# Nanobody changes against a recombinase catalytic domain, one variant at a time

The target is the resolvase/invertase-type recombinase catalytic domain-containing protein from Kitasatospora phosalacinea.

Target sequence: MTDDFQPATGKTPPPAARAAVAYLDADLDVTSADLALRWCRLRASAEGWTLTRVITDPDPVHTADAEREGWREVVRLAASGALAGVITVNRSTLARCATDWDRVVAELAAHGTRLTTVRAHDLPVPAPGSL

Starting nanobody, numbered sequentially along the chain: QVQLVESGGGLVQAGGSLRLSCAASGSISGFYFMGWYRQAPGKQRELVAAIQDDGDTLYADSVKGRFTLSRDNAKNTVYLQMNSLKPEDTAVYYCNVLLRRSYWGQGTQVTVSS

This is the structural model for those sequences.
């Protein structure tokens, strides 16, 4: 992980906290969005991250990549070096299958940004067309 | 989809205890929160407690130390043990499951008399 690069020993301490964003489905109702954000804050705290923004797209898993304006902003922030992490509620927010999830993880990892869910070991994304 | 069956509400004196339960049925594979919200007359619905499938819990500050949320994954059921009840806890309590979308029960009344 690029964030594991060891600084030179000496007088400069490592950063006390690292920035993260929550990525949420804009179509969640207010109560569900509030709960999702509370869990994202707990997950960020467990990772040692500071949650600095909430970014959303409507129904992102069913929206073409080019039309996910919020996700494009997440990637832009990661590419600029601004993010240690991105937290979403579950894999099904961003991916229809494990291959799609792995692709999204790799996209952020190329910028040194870790993608995780509110649970450290999220369940597999269900097969397309399942309940 | 997901159906929620709540039980355990009622009338209790201040200082007493109640145990609410909520059983979820239907397609609940994948990630989910289960939990409880409450709504008192004239107030907005507020979070009481939520629990992930691994047992991690989250409580509103107003109920910490008095309420305990637990989960039986084999039964897809959550239990809210409410101790040291206060008149301020009087509300309709709603069970909630968050999967890809929220699912809500119809609510169960809890009334705490002084």

Everything below, structures and outcomes alike, was computed; no binding was measured in an assay.

## L58W and S102Q

This variant was predicted to destabilize the complex relative to the starting design, which stayed the best. Leu58, in the binder's CDR2, had packed against the target's Arg38, Trp39 and Leu42, while Ser102 in CDR3 hydrogen-bonded to target Ser32. The model could not place the variant reliably, so its new contacts are unknown. Trp is much bulkier than Leu and may not have fitted the same space, but the two changes can't be separated.

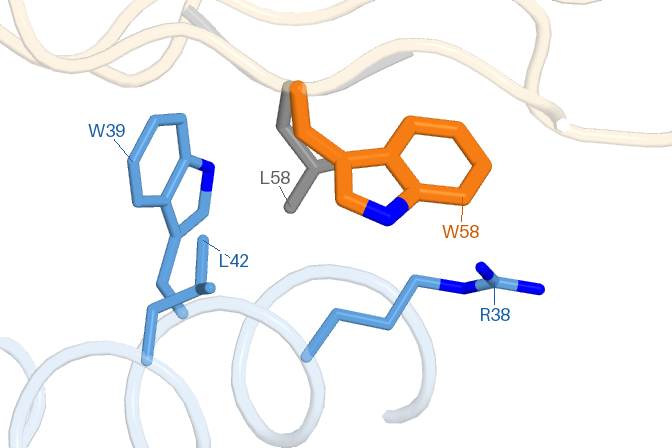
Close-up of L58W laid onto the earlier design's pose, with the old side chain gray, the new one orange and target residues Arg38, Trp39 and Leu42 blue. Each close-up shows one of several predicted models, with close polar atoms joined by dashes; the text counts only contacts that most of the models share.

## Q52Y and S102V

Here the complex was predicted to be strongly destabilized, and the starting design was kept. Binder Gln52, in CDR2, had packed on target Trp39, and Ser102 had its hydrogen bond to target Ser32. Again no trustworthy pose came out. Val has no polar group in its side chain to replace the serine's hydrogen bond, which may be part of the cost; how much Tyr52 contributed is unknown.

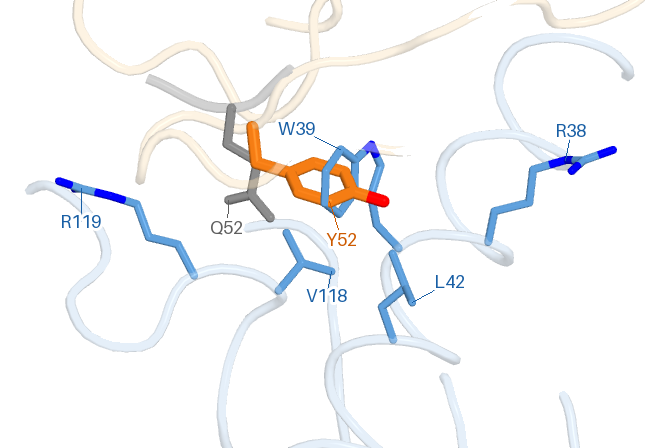
Close-up of Q52Y laid onto the earlier design's pose, near target residues Trp39, Val118 and Arg119.

## F31Q, Q52V and D54Q

This triple change was also predicted to destabilize the complex by a large margin, so it was dropped. Phe31 in the binder's CDR1 had covered target residues Val89, Asn90, Val118 and Arg119. Gln52 had packed on target Trp39, and Asp54 only grazed target Arg119. D54Q removed a negative charge near that positive arginine, a possible contributor. With no dependable pose, the loss can't be pinned on one change.

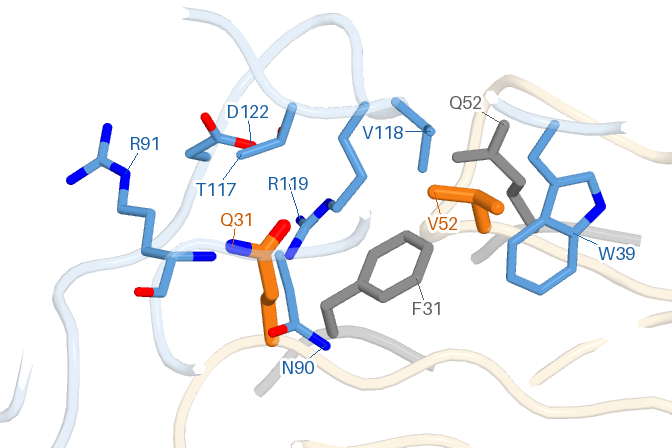
Close-up of F31Q and Q52V, with target residues including Trp39, Asn90, Val118 and Arg119.

## D54E and D56S

This pair was predicted to stabilize the complex, and both changes were carried forward. Glu54 made light contact with target Arg119, Ala120 and His121, where Asp54 had touched only Arg119. Ser56 still packed on target Trp39, as Asp56 had. The binder also shifted, and the backbone of its Ser102 gained a hydrogen bond to target Asp29. A longer side chain that keeps its acid near Arg119 plausibly helped, though the pair was never split.

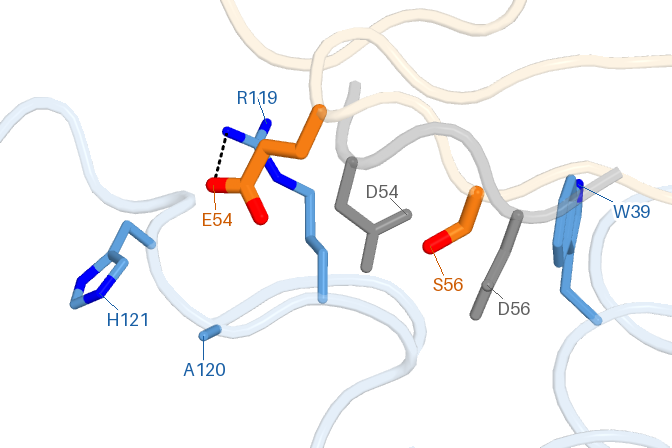
Close-up of D54E and D56S, with target residues Trp39, Arg119, Ala120 and His121.

## L58S and S102T

Against the best design so far, this variant was predicted to destabilize the complex severely, and it was not kept. Binder Leu58 had been packing on target Arg38, Trp39 and Leu42; Ser102 was hydrogen-bonded to target Asp29 and Ser32. The variant's pose was unreliable. Thr keeps a hydroxyl group, whereas Ser58 gives up most of leucine's greasy surface, so L58S is the likelier culprit, though that is unproven.

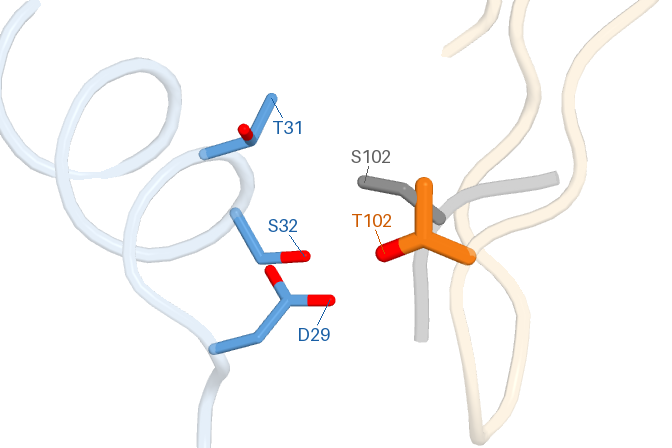
Close-up of S102T laid onto the earlier design's pose, with target residues Asp29, Thr31 and Ser32.

## F31E, A50I and S102N

The prediction was a heavy destabilization of the complex, leaving the best design unchanged. Phe31 had packed on target Val89, Asn90, Val118 and Arg119, Ala50 in CDR2 sat against target Leu35, and Ser102 bonded to target Asp29 and Ser32. No confident arrangement was found for the replacements. Ile50 may have been too large for a spot occupied by a small alanine, but three changes arrived together.

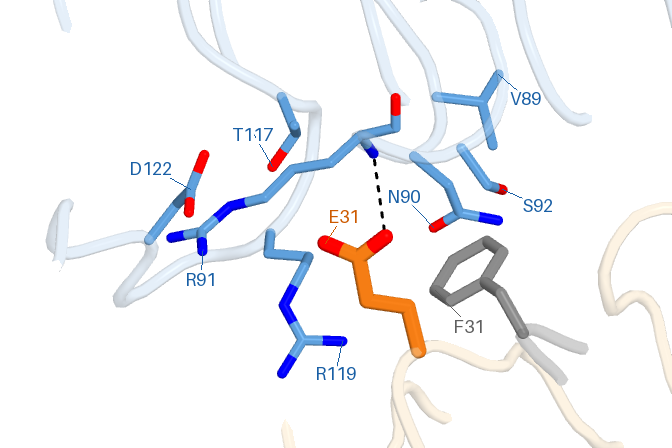
Close-up of F31E, with target residues including Val89, Asn90 and Arg119.

## Q52S, D53E and R100L

This one was predicted to destabilize the complex greatly and was set aside. Gln52 had packed on target Trp39 and hydrogen-bonded through its side chain to the backbone of target Val118. Asp53 formed a salt bridge with target Arg119, and Arg100 in CDR3 paired with target Asp25 and Asp59. The modelled pose was not reliable. Leu100 carries no charge to answer those two acids, a reasonable partial explanation.

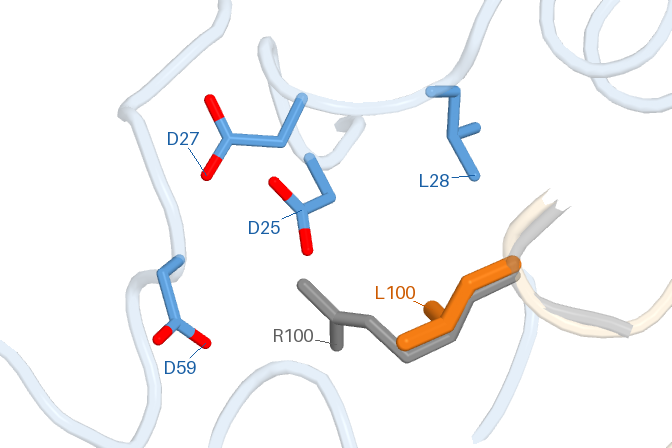
Close-up of R100L laid onto the earlier design's pose, with target residues Asp25, Asp27, Leu28 and Asp59.

## Y32M

This single change was predicted to leave the complex's stability about the same, so the best design so far kept Tyr32. That CDR1 tyrosine had no steady target contact. Met32 packed on target Asn90 and Arg119, but neighboring Phe31 lost its packing on those two residues and on target Val89. The new contacts probably just replaced the old ones.

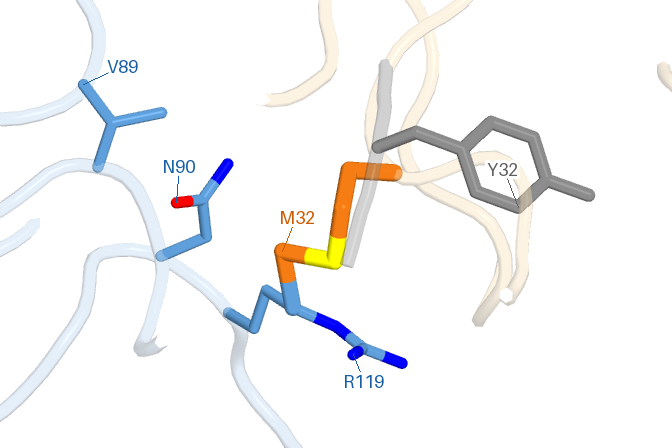
Close-up of Y32M, the old binder laid onto the new pose, with target residues Val89, Asn90 and Arg119.

## S102N

Alone, this change was predicted neither to stabilize nor to destabilize the complex noticeably, and it was not carried forward. Asn102 still hydrogen-bonded to target Asp29 and Ser32, as Ser102 had. Elsewhere, Tyr32 gained packing on target Asn90 and Glu54 on Arg119, while Phe31 lost Val89, Asn90 and Arg119. Asn is also small and polar, which probably explains why it could stand in for Ser.

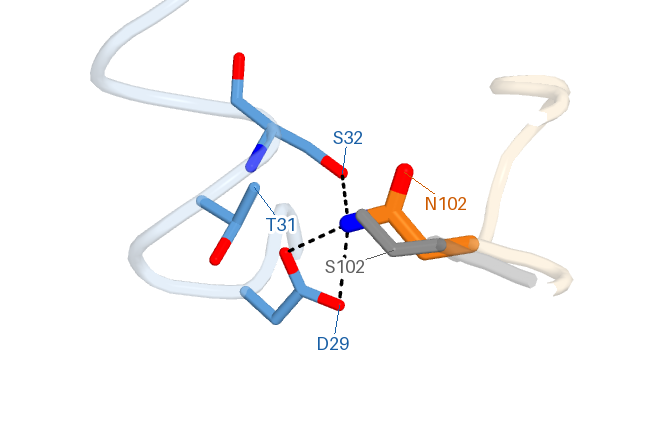
Close-up of S102N, with target residues Asp29, Thr31 and Ser32.

## L98H

This change was predicted to stabilize the complex, and His98 was carried forward. Leu98, in CDR3, had packed only on target Ser32. His98 packed on target Thr31, Ser32 and Leu35 and added a hydrogen bond to Ser32. Binder Glu54 also gained packing on target Arg119, and Ser102 a further hydrogen bond to Asp29. Since this was a single change, the gain belongs to it; a likely reason is that His can both pack and hydrogen-bond.

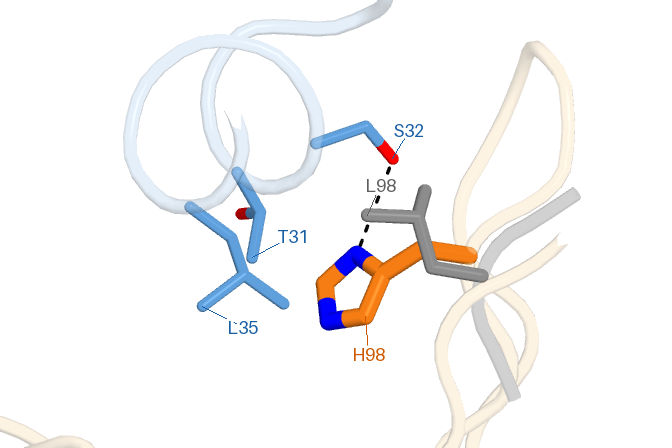
Close-up of L98H, with target residues Thr31, Ser32 and Leu35.

## E54D, S56P and L58V

Together these were predicted to destabilize the complex strongly, and none was kept. Glu54 had packed on target Arg119, with its side chain hydrogen-bonded to the backbone of Ala120; Asp54 packed on target His121 instead. Pro56 kept Trp39 and added Ala120. Val58 held only Trp39, losing target Arg38 and Leu42. Shorter side chains at 54 and 58 probably reached less of the target, though their shares are unknown.

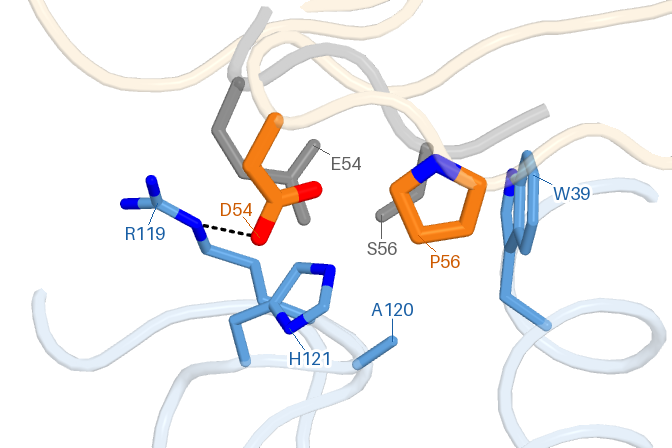
Close-up of E54D and S56P, with target residues Trp39, Arg119, Ala120 and His121.

## D53E, T57I and L99V

This trio was predicted to stabilize the complex by a large margin, and all three changes were carried forward. Asp53 gave up its salt bridge with target Arg119. In a shifted pose, the side chain of Glu53 hydrogen-bonded to Ser92 and to the backbone of Arg91 and Ser92, while its own backbone bonded to target Asn90. Ile57 grazed target Trp39 just as Thr57 had, and Val99 lost a faint touch on Leu28. Tyr32 now packed on target Leu28 and Val89, and Phe31 lost its packing on Val89, Asn90 and Arg119. The longer acid's reach may explain much of this, but the trio was not separated.

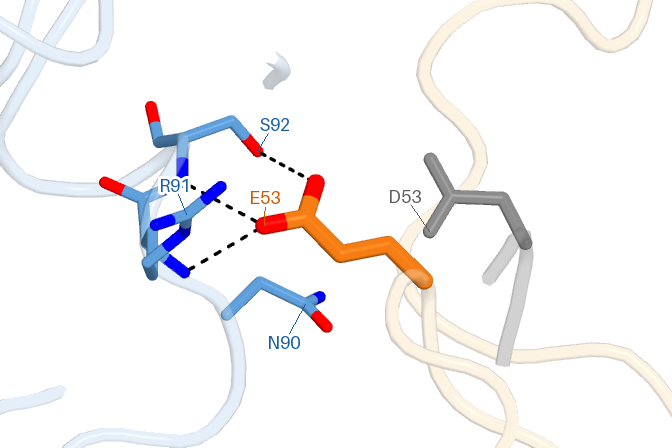
Close-up of D53E, the old binder laid onto the new pose, with target residues Asn90, Arg91 and Ser92.

## Y59L

By itself, this change was predicted to destabilize the complex drastically, so Tyr59 stayed. Both Tyr59 and Leu59, in CDR2, barely met target Arg38. The differences lay elsewhere: Gln52 lost its hydrogen bond to target Asn90, and Glu53 lost those to Asn90 and the backbone of Arg91. Tyr32, Ala50 and Glu54 each gained a contact. Tyr59 may support the loop indirectly, but its own contacts don't explain the size of the loss.

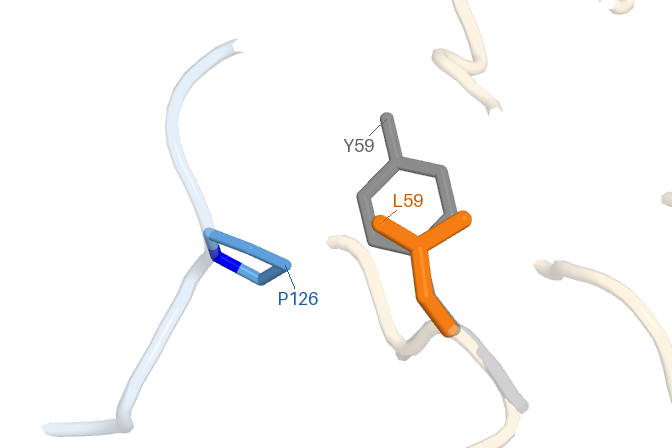
Close-up of Y59L, with target residue Pro126.

## A50V

This small enlargement was predicted to destabilize the complex severely, and Ala50 was retained. Ala50 only lightly touched target Leu35 and Trp39. The model found no dependable pose for Val50, so the contacts can't show what went wrong. Crowding is a plausible inference, since Val is bulkier than Ala.

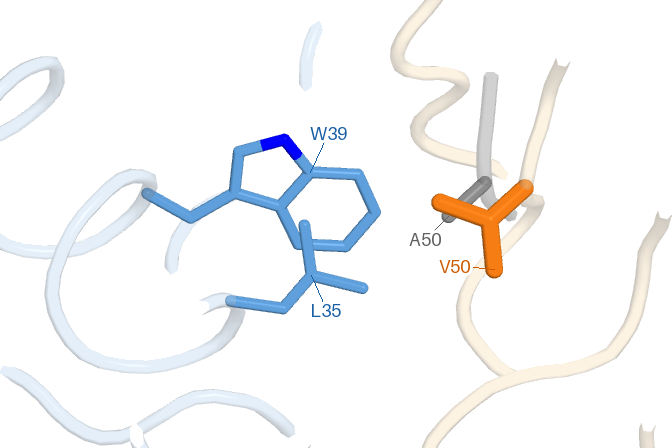
Close-up of A50V, with target residues Leu35 and Trp39.

## Y32A and S56N

The pair was predicted to destabilize the complex by a wide margin and was rejected. Tyr32 had packed on target Leu28 and Val89; Ala32 barely brushed Val89 and Asn90. Asn56 packed on target Trp39 and Ala120 but lost serine's contact with Arg119 and its hydrogen bond to the backbone of Ala120. The pose moved, and Phe33 and Gln52 lost contacts too. Ala32's lack of an aromatic ring probably mattered, though Asn56 may share the blame.

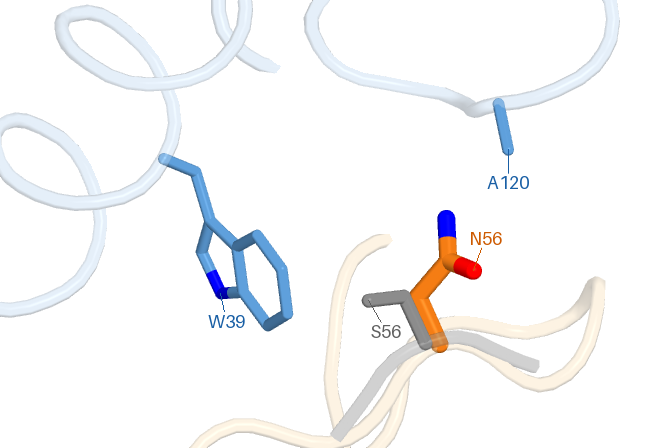
Close-up of S56N, the old binder laid onto the new pose, with target residues Trp39 and Ala120.

## Y32L, E54D and I57T

This variant was predicted to destabilize the complex, and the best design so far stood. Leu32 kept target Val89 but not Leu28. Asp54 kept Arg119 but lost Glu54's packing on, and hydrogen bond to, target Thr117. Thr57 grazed Trp39 as Ile57 had. Gln52 lost hydrogen bonds to Asn90 and the backbone of Val89, outweighing new packing by Leu47 and Ala50. Asp's shorter reach may have contributed, but the three changes are not separable.

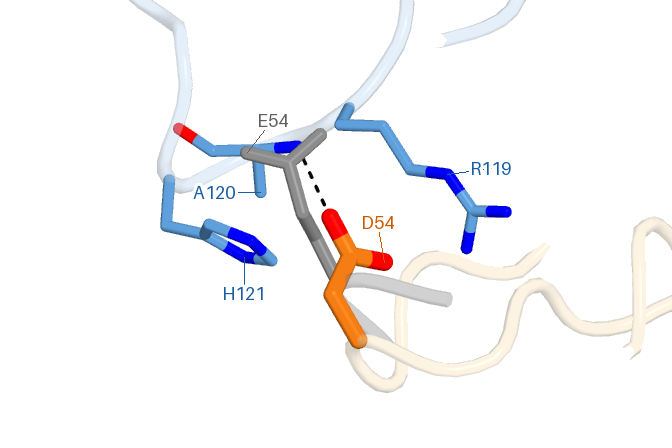
Close-up of E54D, the old binder laid onto the new pose, with target residues Arg119, Ala120 and His121.

## The best design overall

The best design was the one that combined D53E, D54E, D56S, T57I, L98H and L99V, and it was predicted to form a far more stable complex than the starting nanobody.

Final sequence: QVQLVESGGGLVQAGGSLRLSCAASGSISGFYFMGWYRQAPGKQRELVAAIQEEGSILYADSVKGRFTLSRDNAKNTVYLQMNSLKPEDTAVYYCNVHVRRSYWGQGTQVTVSS

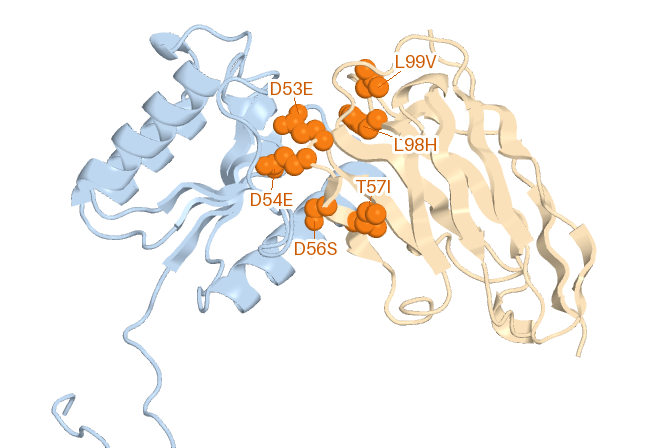
The whole final complex, target pale blue and binder pale orange, with the side chains that differ from the start as orange spheres.

## What this target wants from a binder

The predictions favor a CDR2 with acids long enough to reach: Glu53 for target Asn90, Arg91 and Ser92, and Glu54 for Thr117 and Arg119. Both arrived alongside other changes, so their individual value is likely rather than shown. Ser56 is the best residue seen at its position, with the same caveat.

Keep a greasy, mid-sized Leu58 over target Arg38, Trp39 and Leu42; Trp, Ser and Val all lost there, always in company. Gln52 should probably stay as well, since it both packs and hydrogen-bonds. Ala50 and Tyr59 have the clearest support, because A50V and Y59L each failed alone.

In CDR3, His98 is favored for target Ser32, Arg100 for the acid Asp59, and a small polar residue at 102 for Asp29 and Ser32, where Ser and Asn looked equivalent. In CDR1, Tyr32 appears useful in the final pose, though Met matched it in an earlier one.

Avoid added bulk at 50, shortened acids at 54 and loss of the positive charge at 100, remembering that only the first was tested alone.